# Shaping an antibody against flagellar protein FliL

A glutamate on a helix of FliL, a flagellar protein from Alphaproteobacteria, faces the heavy-chain loops of the antibody Fv explored here. All the structures and outcomes below are computed predictions, and none has been checked in the laboratory.

Target sequence: MEEAEAAKASEDNSSKKKVSKETPEQENFVTIYYEFPGTFTTNLRGSRKMLQVGIGVSTQYDDTVMINVESHELALRSTILGVLSEFAEEDIQGTNGKAALASALKEGINNKLILLENFGGIEEVLFTSFVLN

Starting antibody: VH: QVQLQQSGAELARPGASVKLSCKASGYGATEFPLQWLKQRPGQGLEWIGAISLKSGRAKFTQKFKDKATLTADKSSTTAYMQLSSLASEDSAVYYCARAGEGGGGLAYWGQGTTLTVSS VL: QAVVTQESALTTSPGETVTLTCRSSTGAVTTDNFANWVQEKPDHLFTGLIGGTSNRAPGVPARFSGSLIGDKAALIITGAQTEDEAIYFCALYVGSDLVFGGGTKLTVL

This is the structural model for those sequences.
């Protein structure tokens, strides 16, 4: 028991001090996922086309992040629609369009969680569906 | 089609406990978190907290964290709120509510459960 | 300790436009307060109207709109109808809490 704890502490020390050349193998991050209910539908900026997306988020912190997400469903749904509506059709096409949208959603969601709970903690935004019509 | 059906009126003595229920049905019944609210006679609404039927995760406002316990039964799509150490100020109508798919706030509400605490 | 304040009562007539307001004791209302508007009709019949300042809930008539006006959130009923006679509550996020106002009783004569 003590030997395992000592080994783990040693790895953490070597990896956390700005000198980590690789992720410490024994940082046991558990990824927690949450999918927002339903889909989000909006017109893209300057377009008659509709974007419909399903959105999930992940964290490697702890379950508190998802408690905050679920308890503030009202505000986060509004935030997501606002972010989506700021993109034009050409912004979501091309080499990195989906990645740019996911990054903007991550920033928007984390900013609102910080506003509401003083902590964000969302690591990734994932599309569970993505339909442009 | 979305409906929130709450349990019937309750009469309780000071110091007792009571368990209120909210059964969700229709689109997204287990997916959208249920919010609980309190309305005292002649006063506005107070937000108590929220619970997910899907995950069982719950959060309470500071005022209610020692008064209320939220639980969920996913198989019956029912959330429960237990109120403990009842006092006269706990006499109120209690609502459950949830969001709709868009950003339109607390779109759907239950019919309310009246709790009367009498000495 | 935040207080959300609404007009206690307003009177309008069918076809008129009426504006209900919602003020926060903590400062100007912004989109970061995610204003919500809820309608209560007789016998505790509650229906959500608006969330996130301006987003209409499913099935809510287009005559209901939400916005910010000055330092307040506003619910605007354009062309009020007799069935709009009800109590209207606003709620604002202040910190992590959703704080409700005392409600505005709207009479349509």

Numbering runs sequentially along each chain. Antibody residues are marked heavy or light, and all others belong to FliL. Each variant is compared with the reference, the best design so far.

## Light Y93->L

Light Y93 in CDR-L3 rests against A75 and L116. What happens with leucine there?

The variant ranks lower. Leucine still meets L116 but loses A75, suggesting that the larger ring is needed to span this hydrophobic patch.

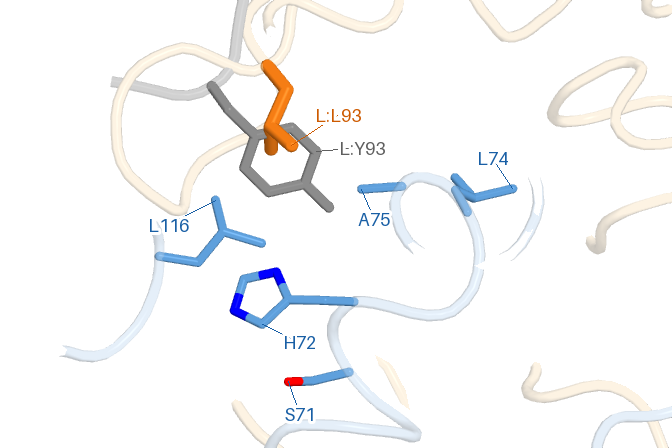
Light Y93->L near A75 and L116, with the old side chain gray, the new one orange and target residues blue. Each close-up shows one of several predicted models, with close polar atoms joined by dashes; the text goes by what most predictions agree on, which may be fewer bonds.

## Heavy F32->S

Heavy F32 in CDR-H1 lies against P37 and R77. How does a small, polar serine compare?

Predicted affinity decreases sharply. No reliable pose emerges, so the new contacts are unknown, though losing the ring's packing is a plausible cause.

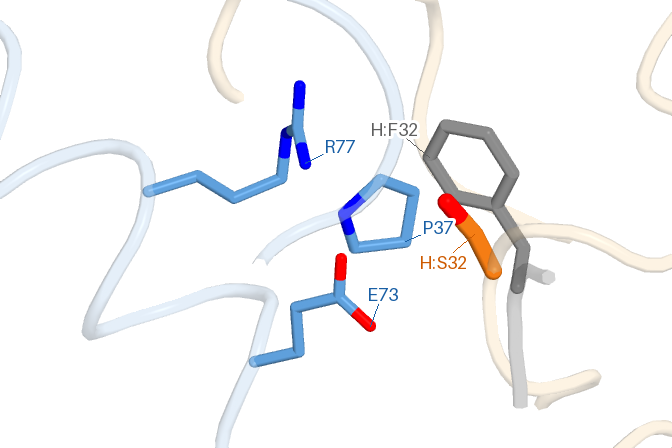
Heavy F32->S with P37, E73 and R77.

## Heavy S52->T

Heavy S52 in CDR-H2 hydrogen-bonds to E70, the helix glutamate. What does threonine's extra methyl group do?

Predicted affinity increases, and this variant becomes the reference. Threonine keeps the bond and also packs against E70, as does heavy R57. The snugger fit probably outweighs the loss of hydrogen bonds from heavy E101 to T39 and R77.

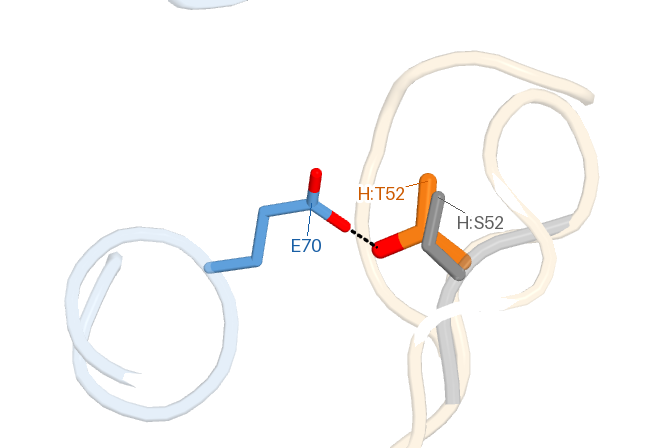
Heavy S52->T beside E70.

## Light F34->D

Light F34 in CDR-L1 contacts A75 and K112. What follows when its ring gives way to an acid?

The variant scores above the reference and replaces it, carrying heavy T52 along. Aspartate still touches A75 and forms a salt bridge with K112, while light D32 trades its own bridge to that lysine for a backbone hydrogen bond. Light position 34 may be the better place for the countercharge.

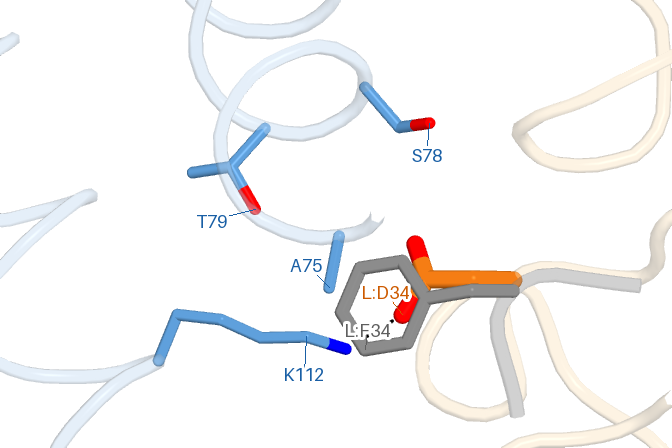
Light F34->D among A75, S78 and K112.

## Heavy G102->W

The backbone of heavy G102 in CDR-H3 hydrogen-bonds to R77. How does tryptophan fare here?

It scores below the reference. The indole only grazes T39, T41 and L81, and the backbone bond to R77 passes to heavy E101. The bulk seems to disturb the loop for little packing in return.

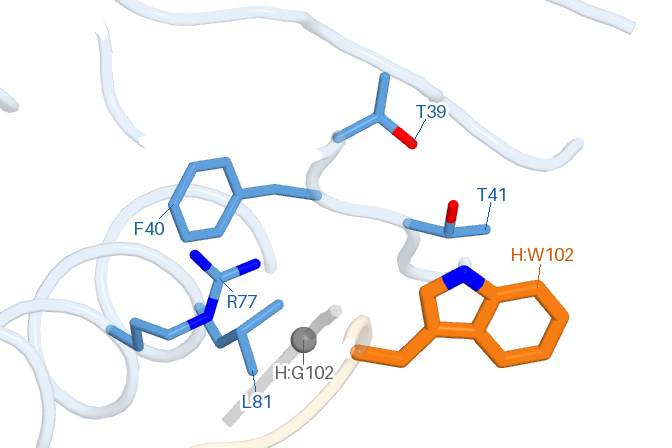
Heavy G102->W near T39, T41, R77 and L81.

## Heavy F32->Y

What if heavy F32, lying against P37 and R77, gains a hydroxyl?

The mutation is predicted to be tolerated, ranking about level, and the reference keeps phenylalanine. Tyrosine stays on P37 and hydrogen-bonds to its backbone, but gives up R77. Taken with the serine result, this points to the aromatic ring as the important feature.

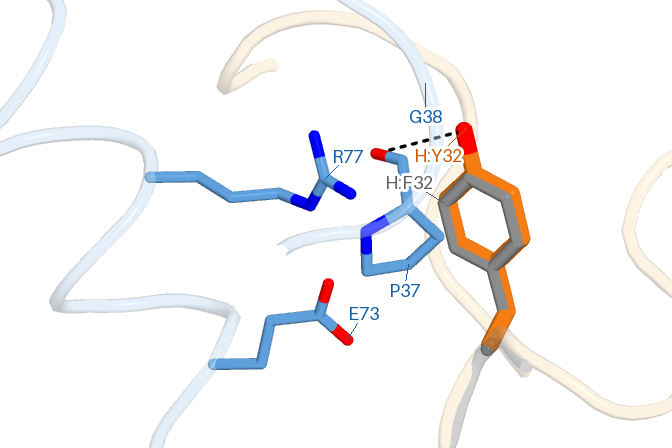
Heavy F32->Y with P37, G38 and R77.

## Heavy P33->H

Heavy P33 in CDR-H1 sits against E70 and E73. How does histidine suit these acids?

It is predicted to be severely damaging. Histidine keeps both contacts and adds hydrogen bonds to E73 and the E70 backbone, so its own contacts do not explain the drop. Crowding may contribute, since packing is lost between heavy W47 and H72, heavy R57 and D63, and heavy K59 and I67.

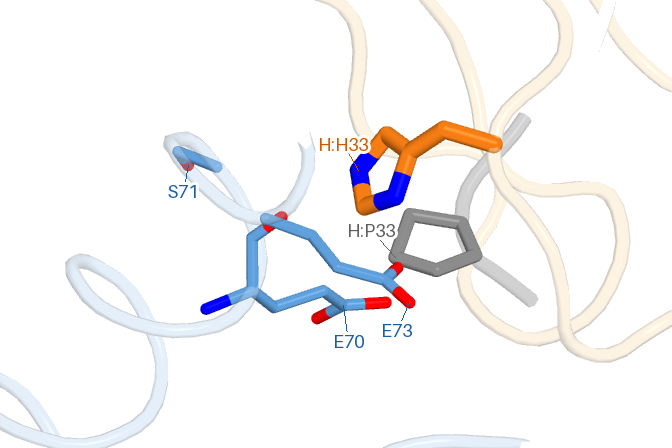
Heavy P33->H beside E70, S71 and E73.

## Light D34->G

Light D34 touches A75 and pairs with K112. What comes of removing its side chain?

The variant ranks far lower. Glycine merely brushes S78, and the antibody shifts, gaining some contacts but losing packing against R77, E70 and H72. The aspartate probably helps hold the wider interface in register.

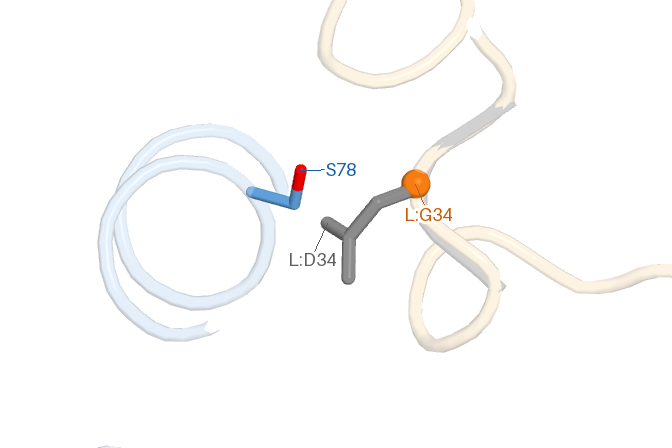
Light D34->G near S78, with the old binder laid onto the new pose.

## Light D32->N

Light D32 in CDR-L1 touches L115 and bonds to K112 through its own backbone. Does its charge matter?

Apparently little: predicted affinity is about unchanged, and the reference stays. Asparagine makes the same contacts, neither of which requires a charge.

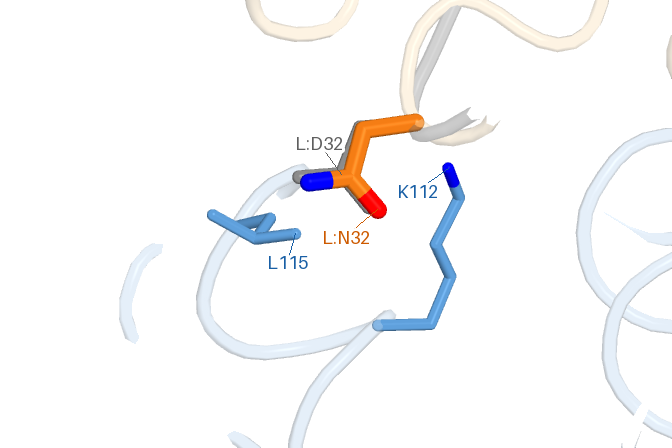
Light D32->N beside K112 and L115.

## Heavy S55->K

Heavy S55 in CDR-H2 hydrogen-bonds to E70. What does a positive charge do here?

The variant scores far below the reference. Lysine scarcely meets E70 and forms no salt bridge, while heavy T52 loses its bond to the glutamate too. The side chain is probably too long for such a close partner.

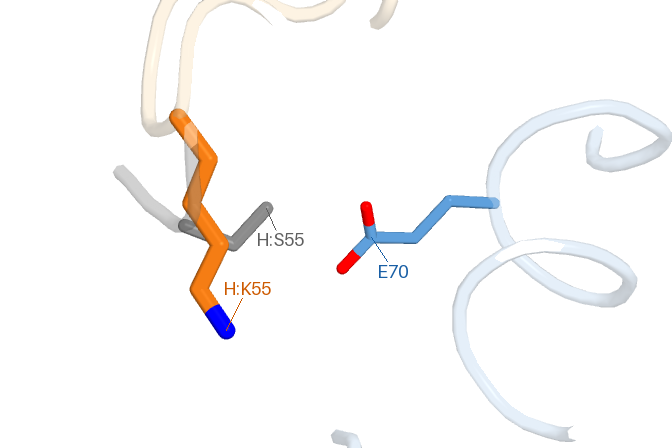
Heavy S55->K next to E70.

## Heavy G102->V

How does valine, much smaller than tryptophan, do in place of heavy G102, whose backbone bonds to R77?

Predicted affinity decreases. Valine makes only glancing contact with T39 and L81, and the R77 bond disappears. Both replacements suggest that this loop relies on glycine's small size or flexibility.

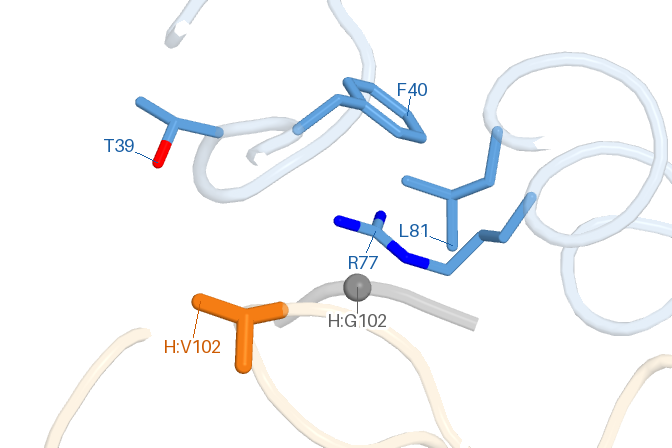
Heavy G102->V near T39, R77 and L81.

## Light S96->Y

Light S96 in CDR-L3 hardly reaches H72, L116 and E117. What does a larger tyrosine bring?

This variant ranks lower. Tyrosine packs against L116 and E117 and hydrogen-bonds to N118, gains that leave the decline unexplained.

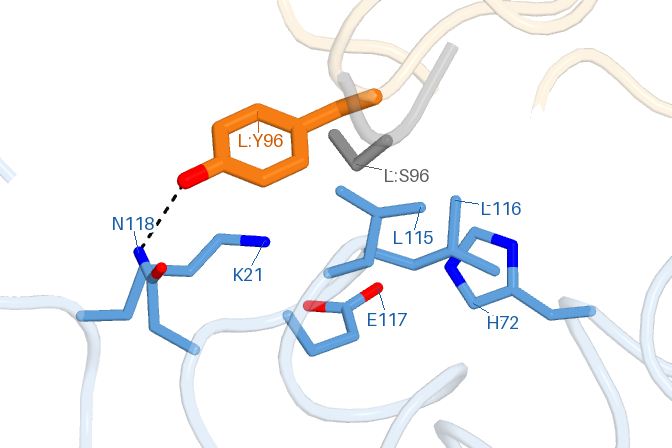
Light S96->Y among H72, L116, E117 and N118.

## Heavy T52->V

Heavy T52 both packs against E70 and hydrogen-bonds to it. How does valine, similar in shape but nonpolar, compare?

Predicted affinity decreases steeply. The packing remains but the bond is gone, as is the one from heavy G102 to R77. Serine and threonine share a hydroxyl, which is likely what the carboxylate needs.

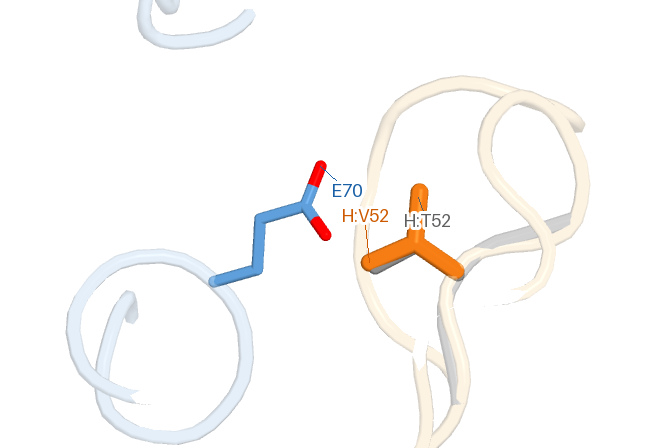
Heavy T52->V beside E70, with the old binder laid onto the new pose.

## Heavy S55->Y

Heavy S55 offers E70 a hydroxyl. What if that group sits on a tyrosine ring instead?

The mutation is predicted to be damaging. Tyrosine leans on target Y34 and E70 without the hydrogen bond, and heavy T52 loses its packing against E70. As with lysine, a long side chain seems unable to place its donor where serine does.

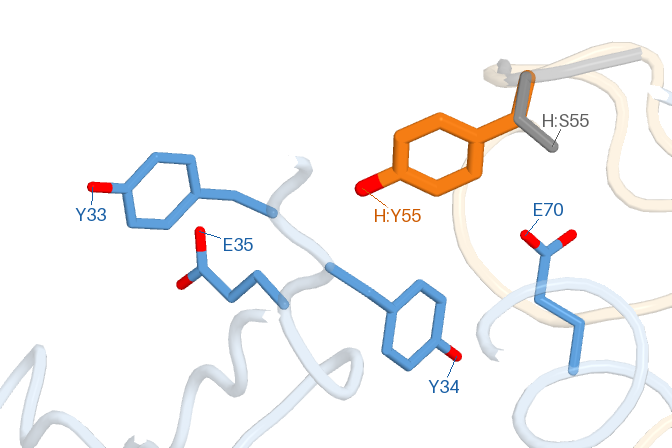
Heavy S55->Y near target Y34 and E70, with the old binder laid onto the new pose.

## What does FliL want from a binder?

The best design is heavy S52->T + light F34->D, which ranks far higher than the start and has a confidently predicted interface.

Final antibody: VH: QVQLQQSGAELARPGASVKLSCKASGYGATEFPLQWLKQRPGQGLEWIGAITLKSGRAKFTQKFKDKATLTADKSSTTAYMQLSSLASEDSAVYYCARAGEGGGGLAYWGQGTTLTVSS VL: QAVVTQESALTTSPGETVTLTCRSSTGAVTTDNDANWVQEKPDHLFTGLIGGTSNRAPGVPARFSGSLIGDKAALIITGAQTEDEAIYFCALYVGSDLVFGGGTKLTVL

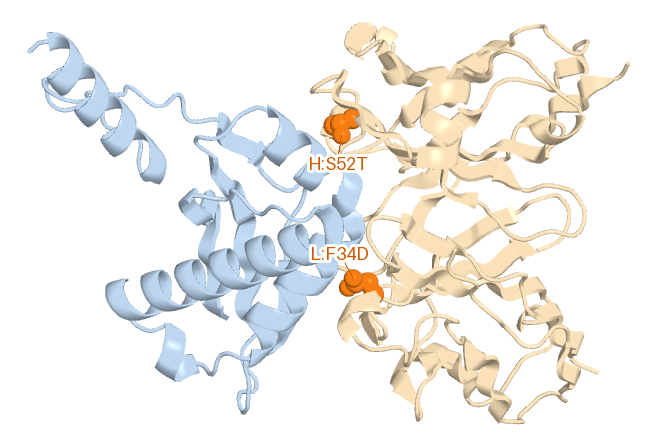
The final complex, with FliL pale blue, the antibody pale orange and the side chains from heavy S52->T + light F34->D as orange spheres.

The predictions favor short hydroxyl side chains around E70, with threonine at heavy 52 and serine at heavy 55. They also favor aspartate at light 34 facing K112, an aromatic ring at heavy 32 on P37, and tyrosine at light 93 across A75 and L116. Light 32 accepts either aspartate or asparagine.

They argue against enlarging heavy P33, heavy S55, heavy G102 or light S96, and against stripping the hydroxyl from heavy 52, the ring from heavy 32 or the side chain from light 34. On this surface, compact, well-placed polar groups are predicted to serve better than added bulk.